Mutating a nanobody against a Lactococcus bacteriocin immunity protein

The nanobody covers a largely helical face of this Lactococcus bacteriocin immunity protein, along with a short loop between the helices. The surface mixes exposed hydrophobic side chains with charged ones. All the structures and binding effects described here come from computation, and none has been measured.

Target sequence: MDDKSKELYNMLDSAYNDPEIKGEKELTDLILSAADKLEKECDYVAVISDLSRGISKYYMSHKILPEKMGNIYDYIKPDVAHHQLDSKLLRDQAVASGLMASSYIF

Starting nanobody: QVQLQESGGGLVQAGGSLRLSCAASGSPLEIYFAGWYRQAPGKQREFVAISDDEDADYAGSVKGRFTISRDNAKNTVYLQMNSLEPEDTAVYYCNVNDFSTHYWGQGTQVTVSA

Folding the sequences together gives this model.
């Protein structure tokens, strides 16, 4: 498990054991699902995208969010947003450099 | 800092429709939750609708009649209000938030006559 996944896993474990969260089945189900996927080395971007969606839905229906769930959301949201930009930037750089059109020159 | 300006309120007969607008400045709406609250005279402010970029949720009393939407290019959130009833009479407030910080508009009056 890489460093980002390890840090997120530790945040999920801390939230799972928080008294404010422990009685909220909807939140504990989100935590366990994300932790299981991280442990099975599922794609990190897919894990954080699903987790971010679940946290947002919880907030919109309950109008509140426990502090540790907010901290998790703040941790993962930039990486959810950056995935789409990073993929586009890499394709744009490859096209601009011509590298993809001249593959196997050496 | 987000600044909010509501518009579209007014007087309408029961059964009619209105569309409220909330134009945001200072930050892109797409990074926030945006919603509508209302306050009738002598009552506490109550939730009406909330959205993010993908989904929305509504108070039970307005579900099926009101629709929240957004146009990120115009940095604006809307509330389409159909089948209006006298009980919908209130000052409607736009709210924009990121869990910890809430921004509020000054409100727009909606009056529904019998």
């Amino acid at each position: 498990m890489d460093d980002k996944s390890k840090e997120l896993y530790n945040m999920l474990d801390s939230a799972y054991n928080d008294p404010e969260i422990k009685g909220e089945k909807e939140l504990t189900d989100l935590i366990l699902s994300a932790a299981d996927k991280l442990e099975k080395e599922c794609d990190y971007v897919a894990v954080i995208s699903d987790l971010s969606r679940g946290i947002s839905k919880y907030y919109m229906s309950h109008k509140i969010l426990p502090e540790k769930m907010g901290n998790i959301y703040d941790y993962i949201k930039p990486d959810v947003a950056h995935h789409q930009l990073d993929s586009k930037l890499l394709r744009d750089q490859a096209v601009a450099s011509g590298l993809m059109a001249s593959s196997y020159i050496f | 800092q987000v600044q909010l300006q509501e518009s579209g309120g007014g007087l309408v007969q029961a059964g009619g429709s209105l569309r409220l607008s909330c134009a945001a400045s200072g930050s892109p709406l797409e990074i926030y939750f945006a919603g509508w609250y209302r306050q009738a005279p002598g009552k506490q402010r109550e939730f009406v609708a909330i959205s993010d970029d993908e989904d929305a949720d509504y108070a039970g009393s307005v579900k099926g009649r009101f629709t929240i939407s957004r146009d990120n290019a115009k940095n604006t959130v809307y509330l389409q209000m159909n089948s209006l009833e006298p009980e919908d009479t209130a000052v409607y407030y736009c709210n924009v938030n990121d869990f910890s910080t809430h921004y509020w508009g000054q409100g727009t009056q909606v009056t529904v006559s019998a």

Residues are numbered sequentially along each chain, with no antibody numbering scheme. In the starting model, the nanobody's F33 (CDR1) and I50 (CDR2) lie against the target's M60, and its N97 and F99 (CDR3) meet the target's Y59. The acidic CDR2 residues D52, E54, D55 and D57 pair with the target's R53, K57 and K63, and framework residue F47 also rests against K63. Every mutation is in the nanobody, and each variant is built on and compared with the baseline, the best design up to that point.

1. I50V with D55Y, both in CDR2, gives a predicted loss. The smaller valine still reaches the target's M60, as the isoleucine does. The tyrosine also settles against M60, but it gives up the aspartate's salt bridges to the target's R53 and K57. Elsewhere, the nanobody's F99 picks up a contact with the target's G70. The cost could lie in the lost charge pairing, the trimmed hydrophobic side chain or both.

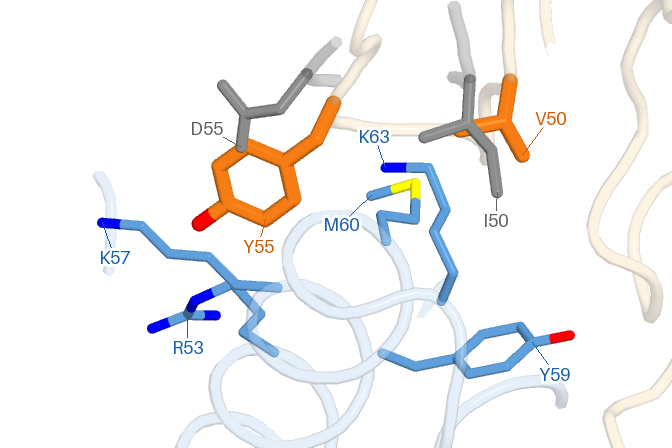
I50V and D55Y near the target's R53, K57, Y59, M60 and K63, with old side chains in gray, new ones in orange and target residues in blue. In every panel, a dashed line is a polar contact in that particular model; the text follows the consensus of the predictions, so the two can differ.

2. F33D in CDR1 with N97R in CDR3 makes a far poorer predicted binder. In the baseline, F33 lies across the target's S56, Y59 and M60, while N97 touches Y59 and hydrogen-bonds to it. The variant cannot be placed reliably, so its own contacts are unknown. Both mutations bring charge to a mostly nonpolar patch, where shedding water would be costly, and either could be responsible.

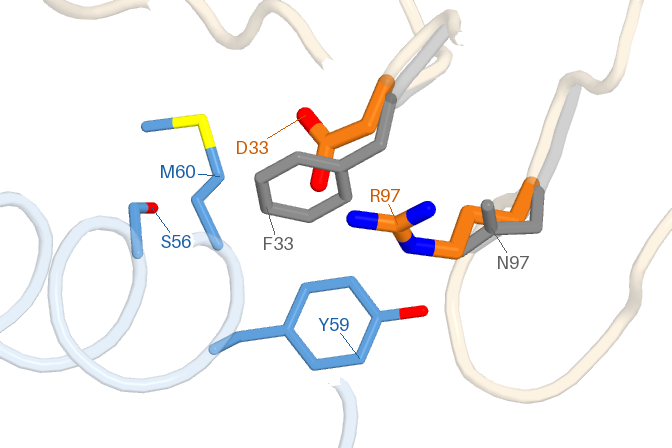
F33D and N97R laid onto the baseline's pose, beside the target's S56, Y59 and M60.

3. D57A, in CDR2, leaves predicted binding essentially unchanged. The aspartate's salt bridge to the target's K63 disappears, and the alanine touches M60 instead. Exposed salt bridges often contribute little because water competes for both partners, so this one may be dispensable, or the new nonpolar contact may offset it. The baseline keeps D57.

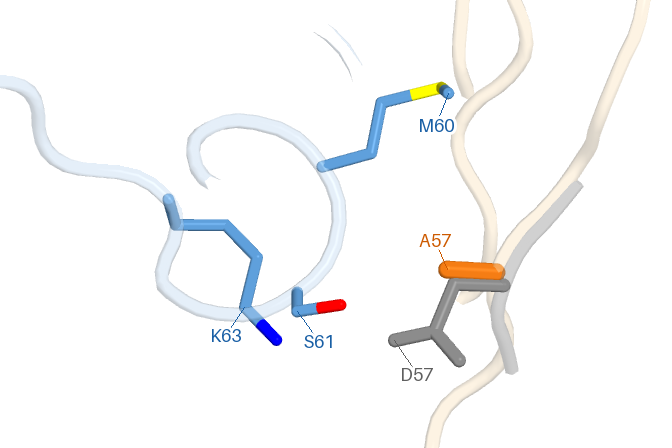
D57A with the target's M60, S61 and K63.

4. S51G, also in CDR2, brings a predicted loss. Serine and glycine alike only graze the target's M60, but the neighbouring nanobody residue D52 loses its own contact with that methionine. Glycine allows the backbone more freedom, so the effect may be indirect, through a loosening of the segment that presents I50 and D52.

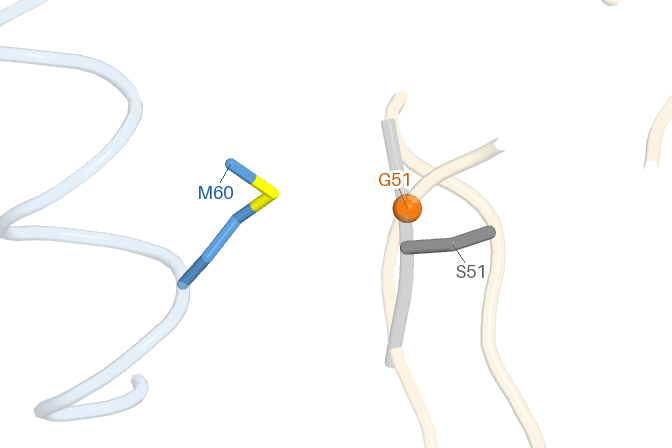
S51G beside the target's M60.

5. The pair F33Y and I50Y, in CDR1 and CDR2, produces a large predicted loss. The original side chains both meet the target's M60, with F33 also covering S56 and Y59, and the model finds no dependable placement once they are replaced. An added hydroxyl at 33 and a much larger ring at 50 could crowd the methionine or bury polar groups without partners. The pair does not tell us whether either tyrosine would be tolerated alone.

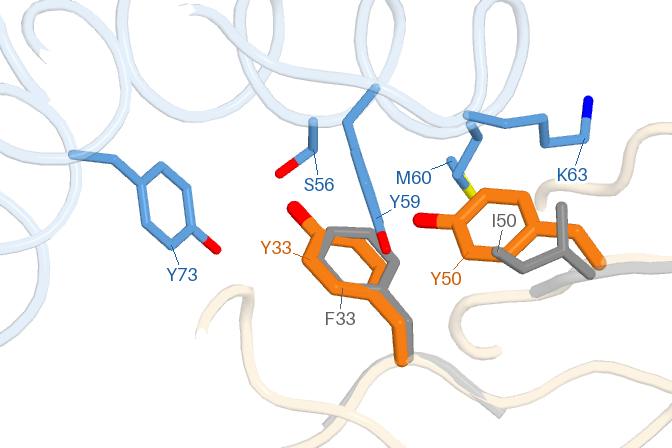
F33Y and I50Y laid onto the baseline's pose, with the target's S56, Y59, M60, K63 and Y73.

6. With F99D in CDR3, the nanobody is a much poorer predicted binder. The phenylalanine sits among the target's Y59, L65 and Y73, and the aspartate variant has no trustworthy bound arrangement. A short, negatively charged side chain is probably a bad match for these aromatic and aliphatic walls, since it covers little of them and prefers to stay hydrated.

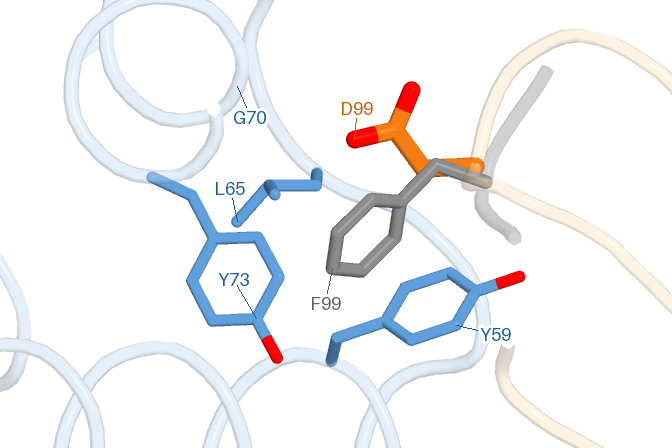
F99D among the target's Y59, L65, G70 and Y73.

7. S51M in CDR2 makes no appreciable difference to predicted binding, and the serine stays. Despite its length, methionine only brushes the target's M60, just as serine does. Taken with S51G, this suggests that the position benefits from having a side chain, perhaps to restrain the backbone, while extra bulk finds nothing useful on the target.

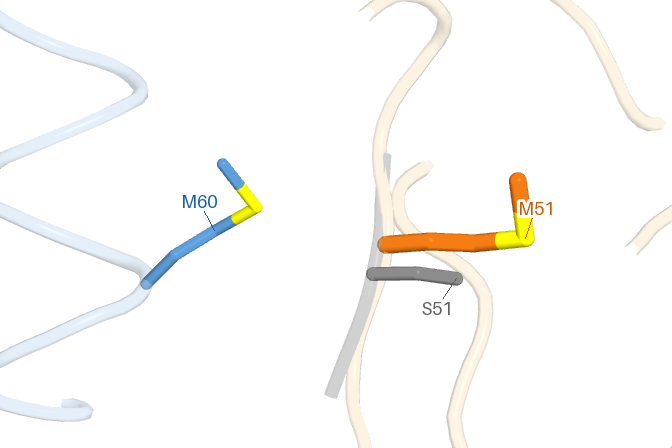
S51M beside the target's M60.

8. F33Q in CDR1 causes a large predicted loss. With the ring gone from the target's S56, Y59 and M60, the complex can no longer be modelled with confidence. This single mutation isolates position 33 and shows that even an uncharged replacement can be very costly. A flexible, polar amide presumably cannot supply the flat hydrophobic face that phenylalanine offers to the tyrosine and methionine.

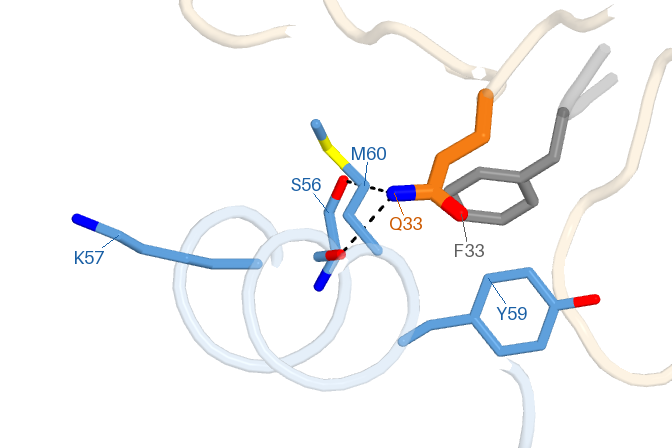
F33Q with the target's S56, K57, Y59 and M60.

9. Combining I50L and D52T in CDR2 yields a poorer predicted binder. Leucine reaches further than isoleucine, touching the target's Y59 and K63 as well as M60, and the nanobody's F99 gains a contact with G70. Threonine, however, loses the aspartate's salt bridge to R53 and keeps only a glancing touch on M60. Either mutation may be at fault, and the broader contact at position 50 is not enough to make the pair favorable.

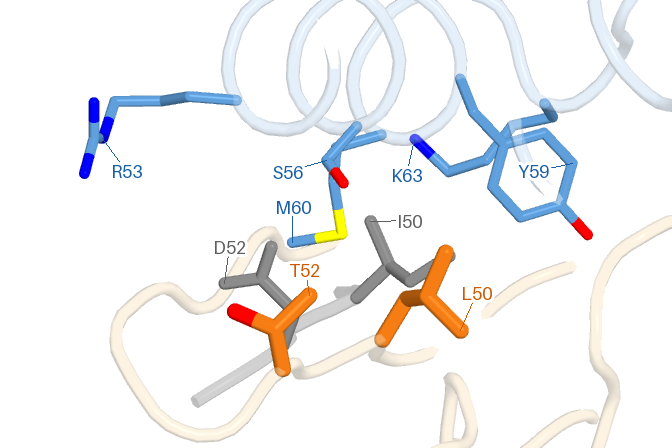
I50L and D52T with the target's R53, S56, Y59, M60 and K63.

10. D52N in CDR2 comes out about level with the baseline in predicted binding and is not carried forward. Asparagine has nearly the shape of aspartate and keeps the contact with the target's M60, although the salt bridge to R53 goes. The charge here seems expendable, perhaps because the nanobody's E54 and D55 also pair with R53 in the baseline. That makes the missing salt bridge alone an unlikely explanation for variant 9.

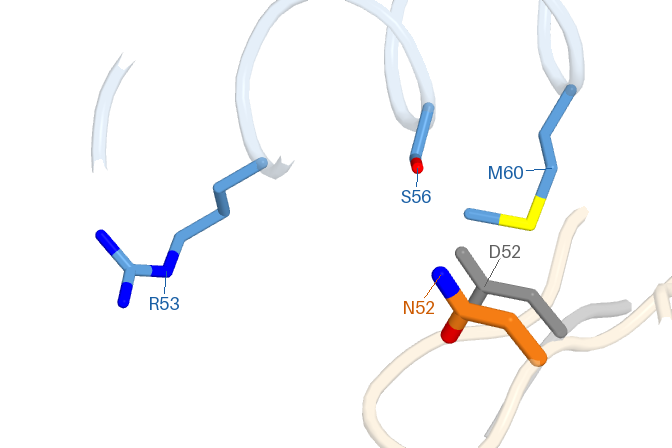
D52N with the target's R53, S56 and M60.

11. F33D in CDR1 together with D52N in CDR2 gives a large predicted loss. In the baseline these residues cover the target's S56, Y59 and M60 and pair with R53, but the variant's placement is too uncertain to assign contacts. Since D52N alone is neutral, F33D is the likely cause. This agrees with F33Q in suggesting that the patch is poorly served by a polar side chain.

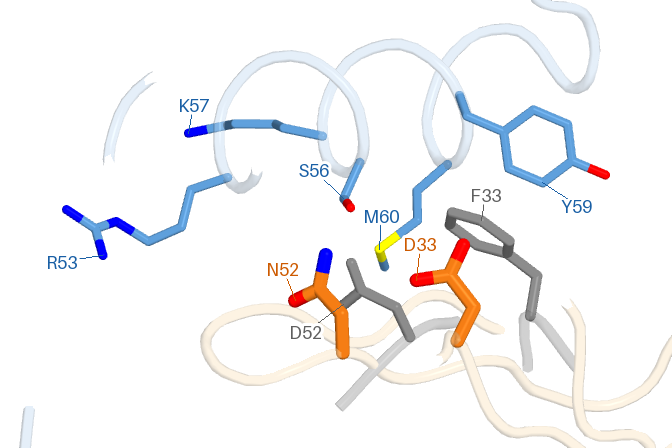
F33D and D52N with the target's R53, S56, K57, Y59 and M60.

12. D57F in CDR2 with F99I in CDR3 gives a predicted gain. The new phenylalanine trades the salt bridge with the target's K63 for contact with M60 and S61. Isoleucine at 99 touches the same target residues as the ring it replaces, Y59, L65 and Y73, so that site does not require an aromatic group. More cover over M60 or a better fit at 99 could explain the result, and the two cannot be separated here. Both mutations enter the baseline.

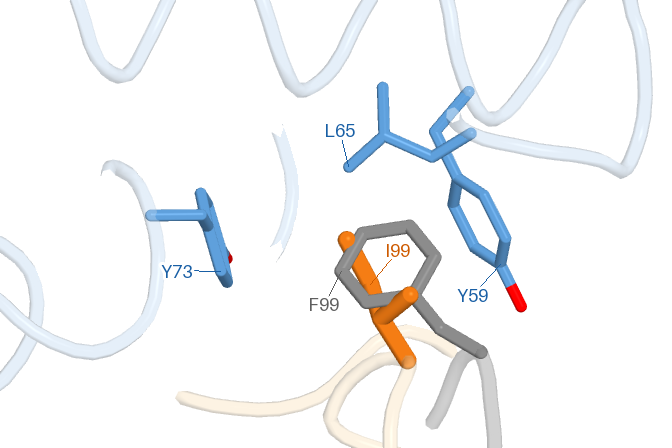
F99I among the target's Y59, L65 and Y73.

13. S100R in CDR3 makes a better predicted binder. The serine hardly reaches the target's D74, whereas arginine forms a salt bridge with it, lies along G70, and hydrogen-bonds to N71 and to the G70 backbone. Its length and positive, hydrogen-donating tip appear well suited to this acidic stretch of helix, which the serine leaves almost unused. R100 is carried forward.

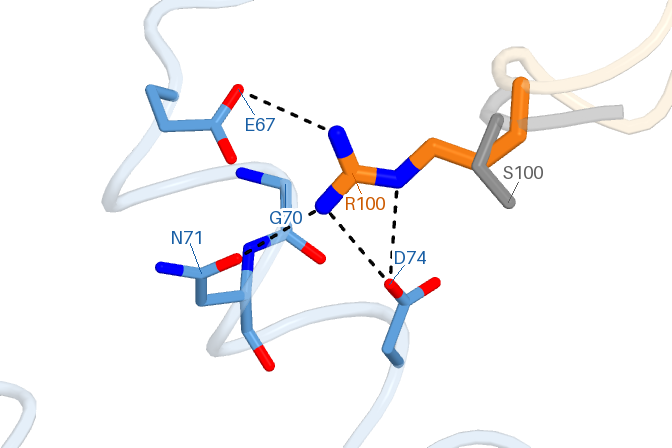
S100R with the target's E67, G70, N71 and D74.

14. A large predicted loss follows from I50P in CDR2. Isoleucine rests against the target's M60, and with proline there is no convincing model of the complex. Proline lacks a backbone NH and fits poorly in a beta strand, where this position normally lies in a nanobody. The damage may therefore extend beyond the M60 contact to the shape of CDR2 itself.

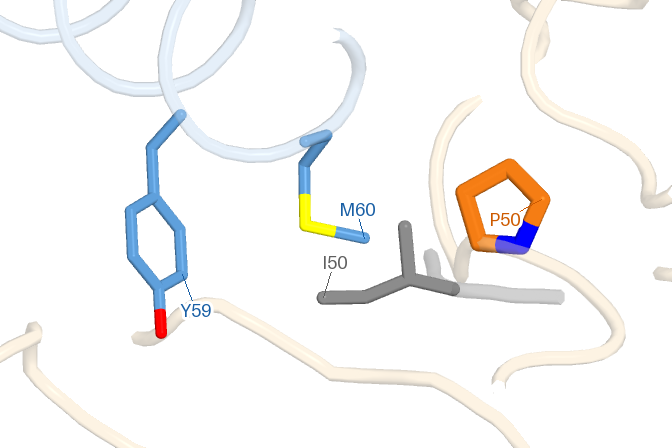
I50P near the target's Y59 and M60.

15. I99H in CDR3 delivers a predicted gain. Histidine keeps the isoleucine's contacts with the target's Y59, L65 and Y73, extends to G70 and adds a hydrogen bond to D74. Its ring seems to serve both the nonpolar walls of the site and their acidic rim. Aspartate at this position offers less bulk and would tend to repel D74, which may explain why these polar residues fare so differently. H99 joins the baseline.

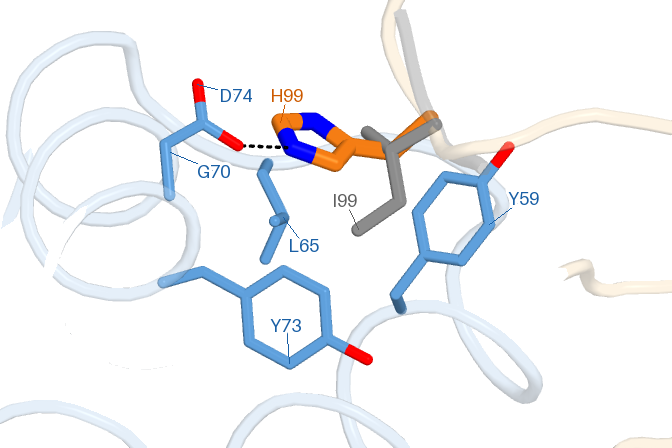
I99H with the target's Y59, L65, G70, Y73 and D74.

16. F57N in CDR2 is roughly neutral for predicted binding, so the phenylalanine remains. In the current baseline its ring lies against the target's K57, M60 and S61. Asparagine instead hydrogen-bonds to S61 and to the M60 backbone, apparently an even exchange. Together with D57A, this marks position 57 as tolerant and cautions against crediting the gain in variant 12 to the phenylalanine alone.

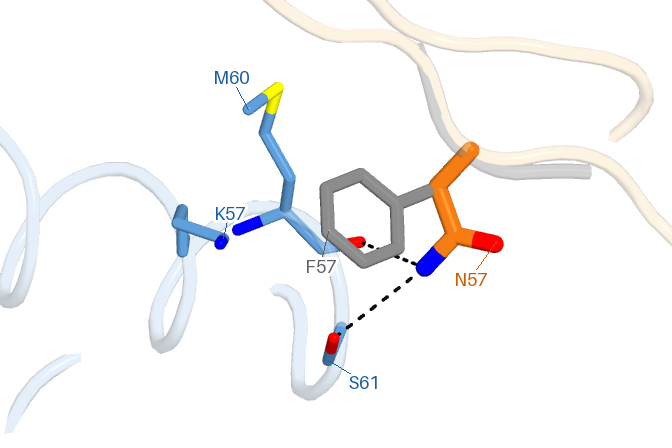
F57N with the target's K57, M60 and S61.

The best design is variant 15, which differs from the start by D57F, F99H and S100R. It is a far better predicted binder than the starting nanobody, and its interface is modelled with confidence. In that model, the nanobody's R100 forms salt bridges with the target's E67 and D74, and its F33 also reaches the target's Y73.

Final nanobody: QVQLQESGGGLVQAGGSLRLSCAASGSPLEIYFAGWYRQAPGKQREFVAISDDEDAFYAGSVKGRFTISRDNAKNTVYLQMNSLEPEDTAVYYCNVNDHRTHYWGQGTQVTVSA

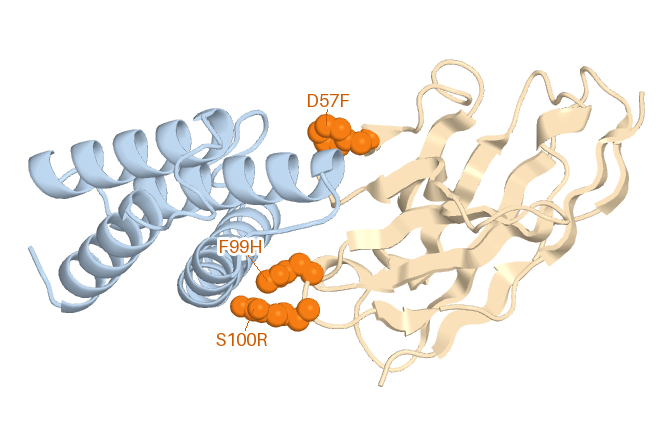
The whole final complex, with the target in pale blue, the nanobody in pale orange and the side chains that differ from the start as orange spheres.

The predictions favor a binder that covers the target's Y59 and M60 with hydrophobic side chains and offers hydrogen-bond donors and positive charge around D74. Phenylalanine at nanobody position 33 appears central, and isoleucine remains the choice at 50, although its replacements other than proline are only tested in pairs. Position 99 needs enough bulk to meet the target's Y59, L65 and Y73, with histidine the best of those tried, probably because it also bonds to D74. At 100, a long, basic arginine suits the target's E67, G70, N71 and D74.

The nanobody's N97 against the target's Y59, and its E54 and D55 against R53, persist in the final model, but their individual contributions are not isolated. There is more freedom at position 57, and the charge at 52 appears optional. The predictions argue against aspartate or glutamine at 33, aspartate at 99, proline at 50 and glycine at 51.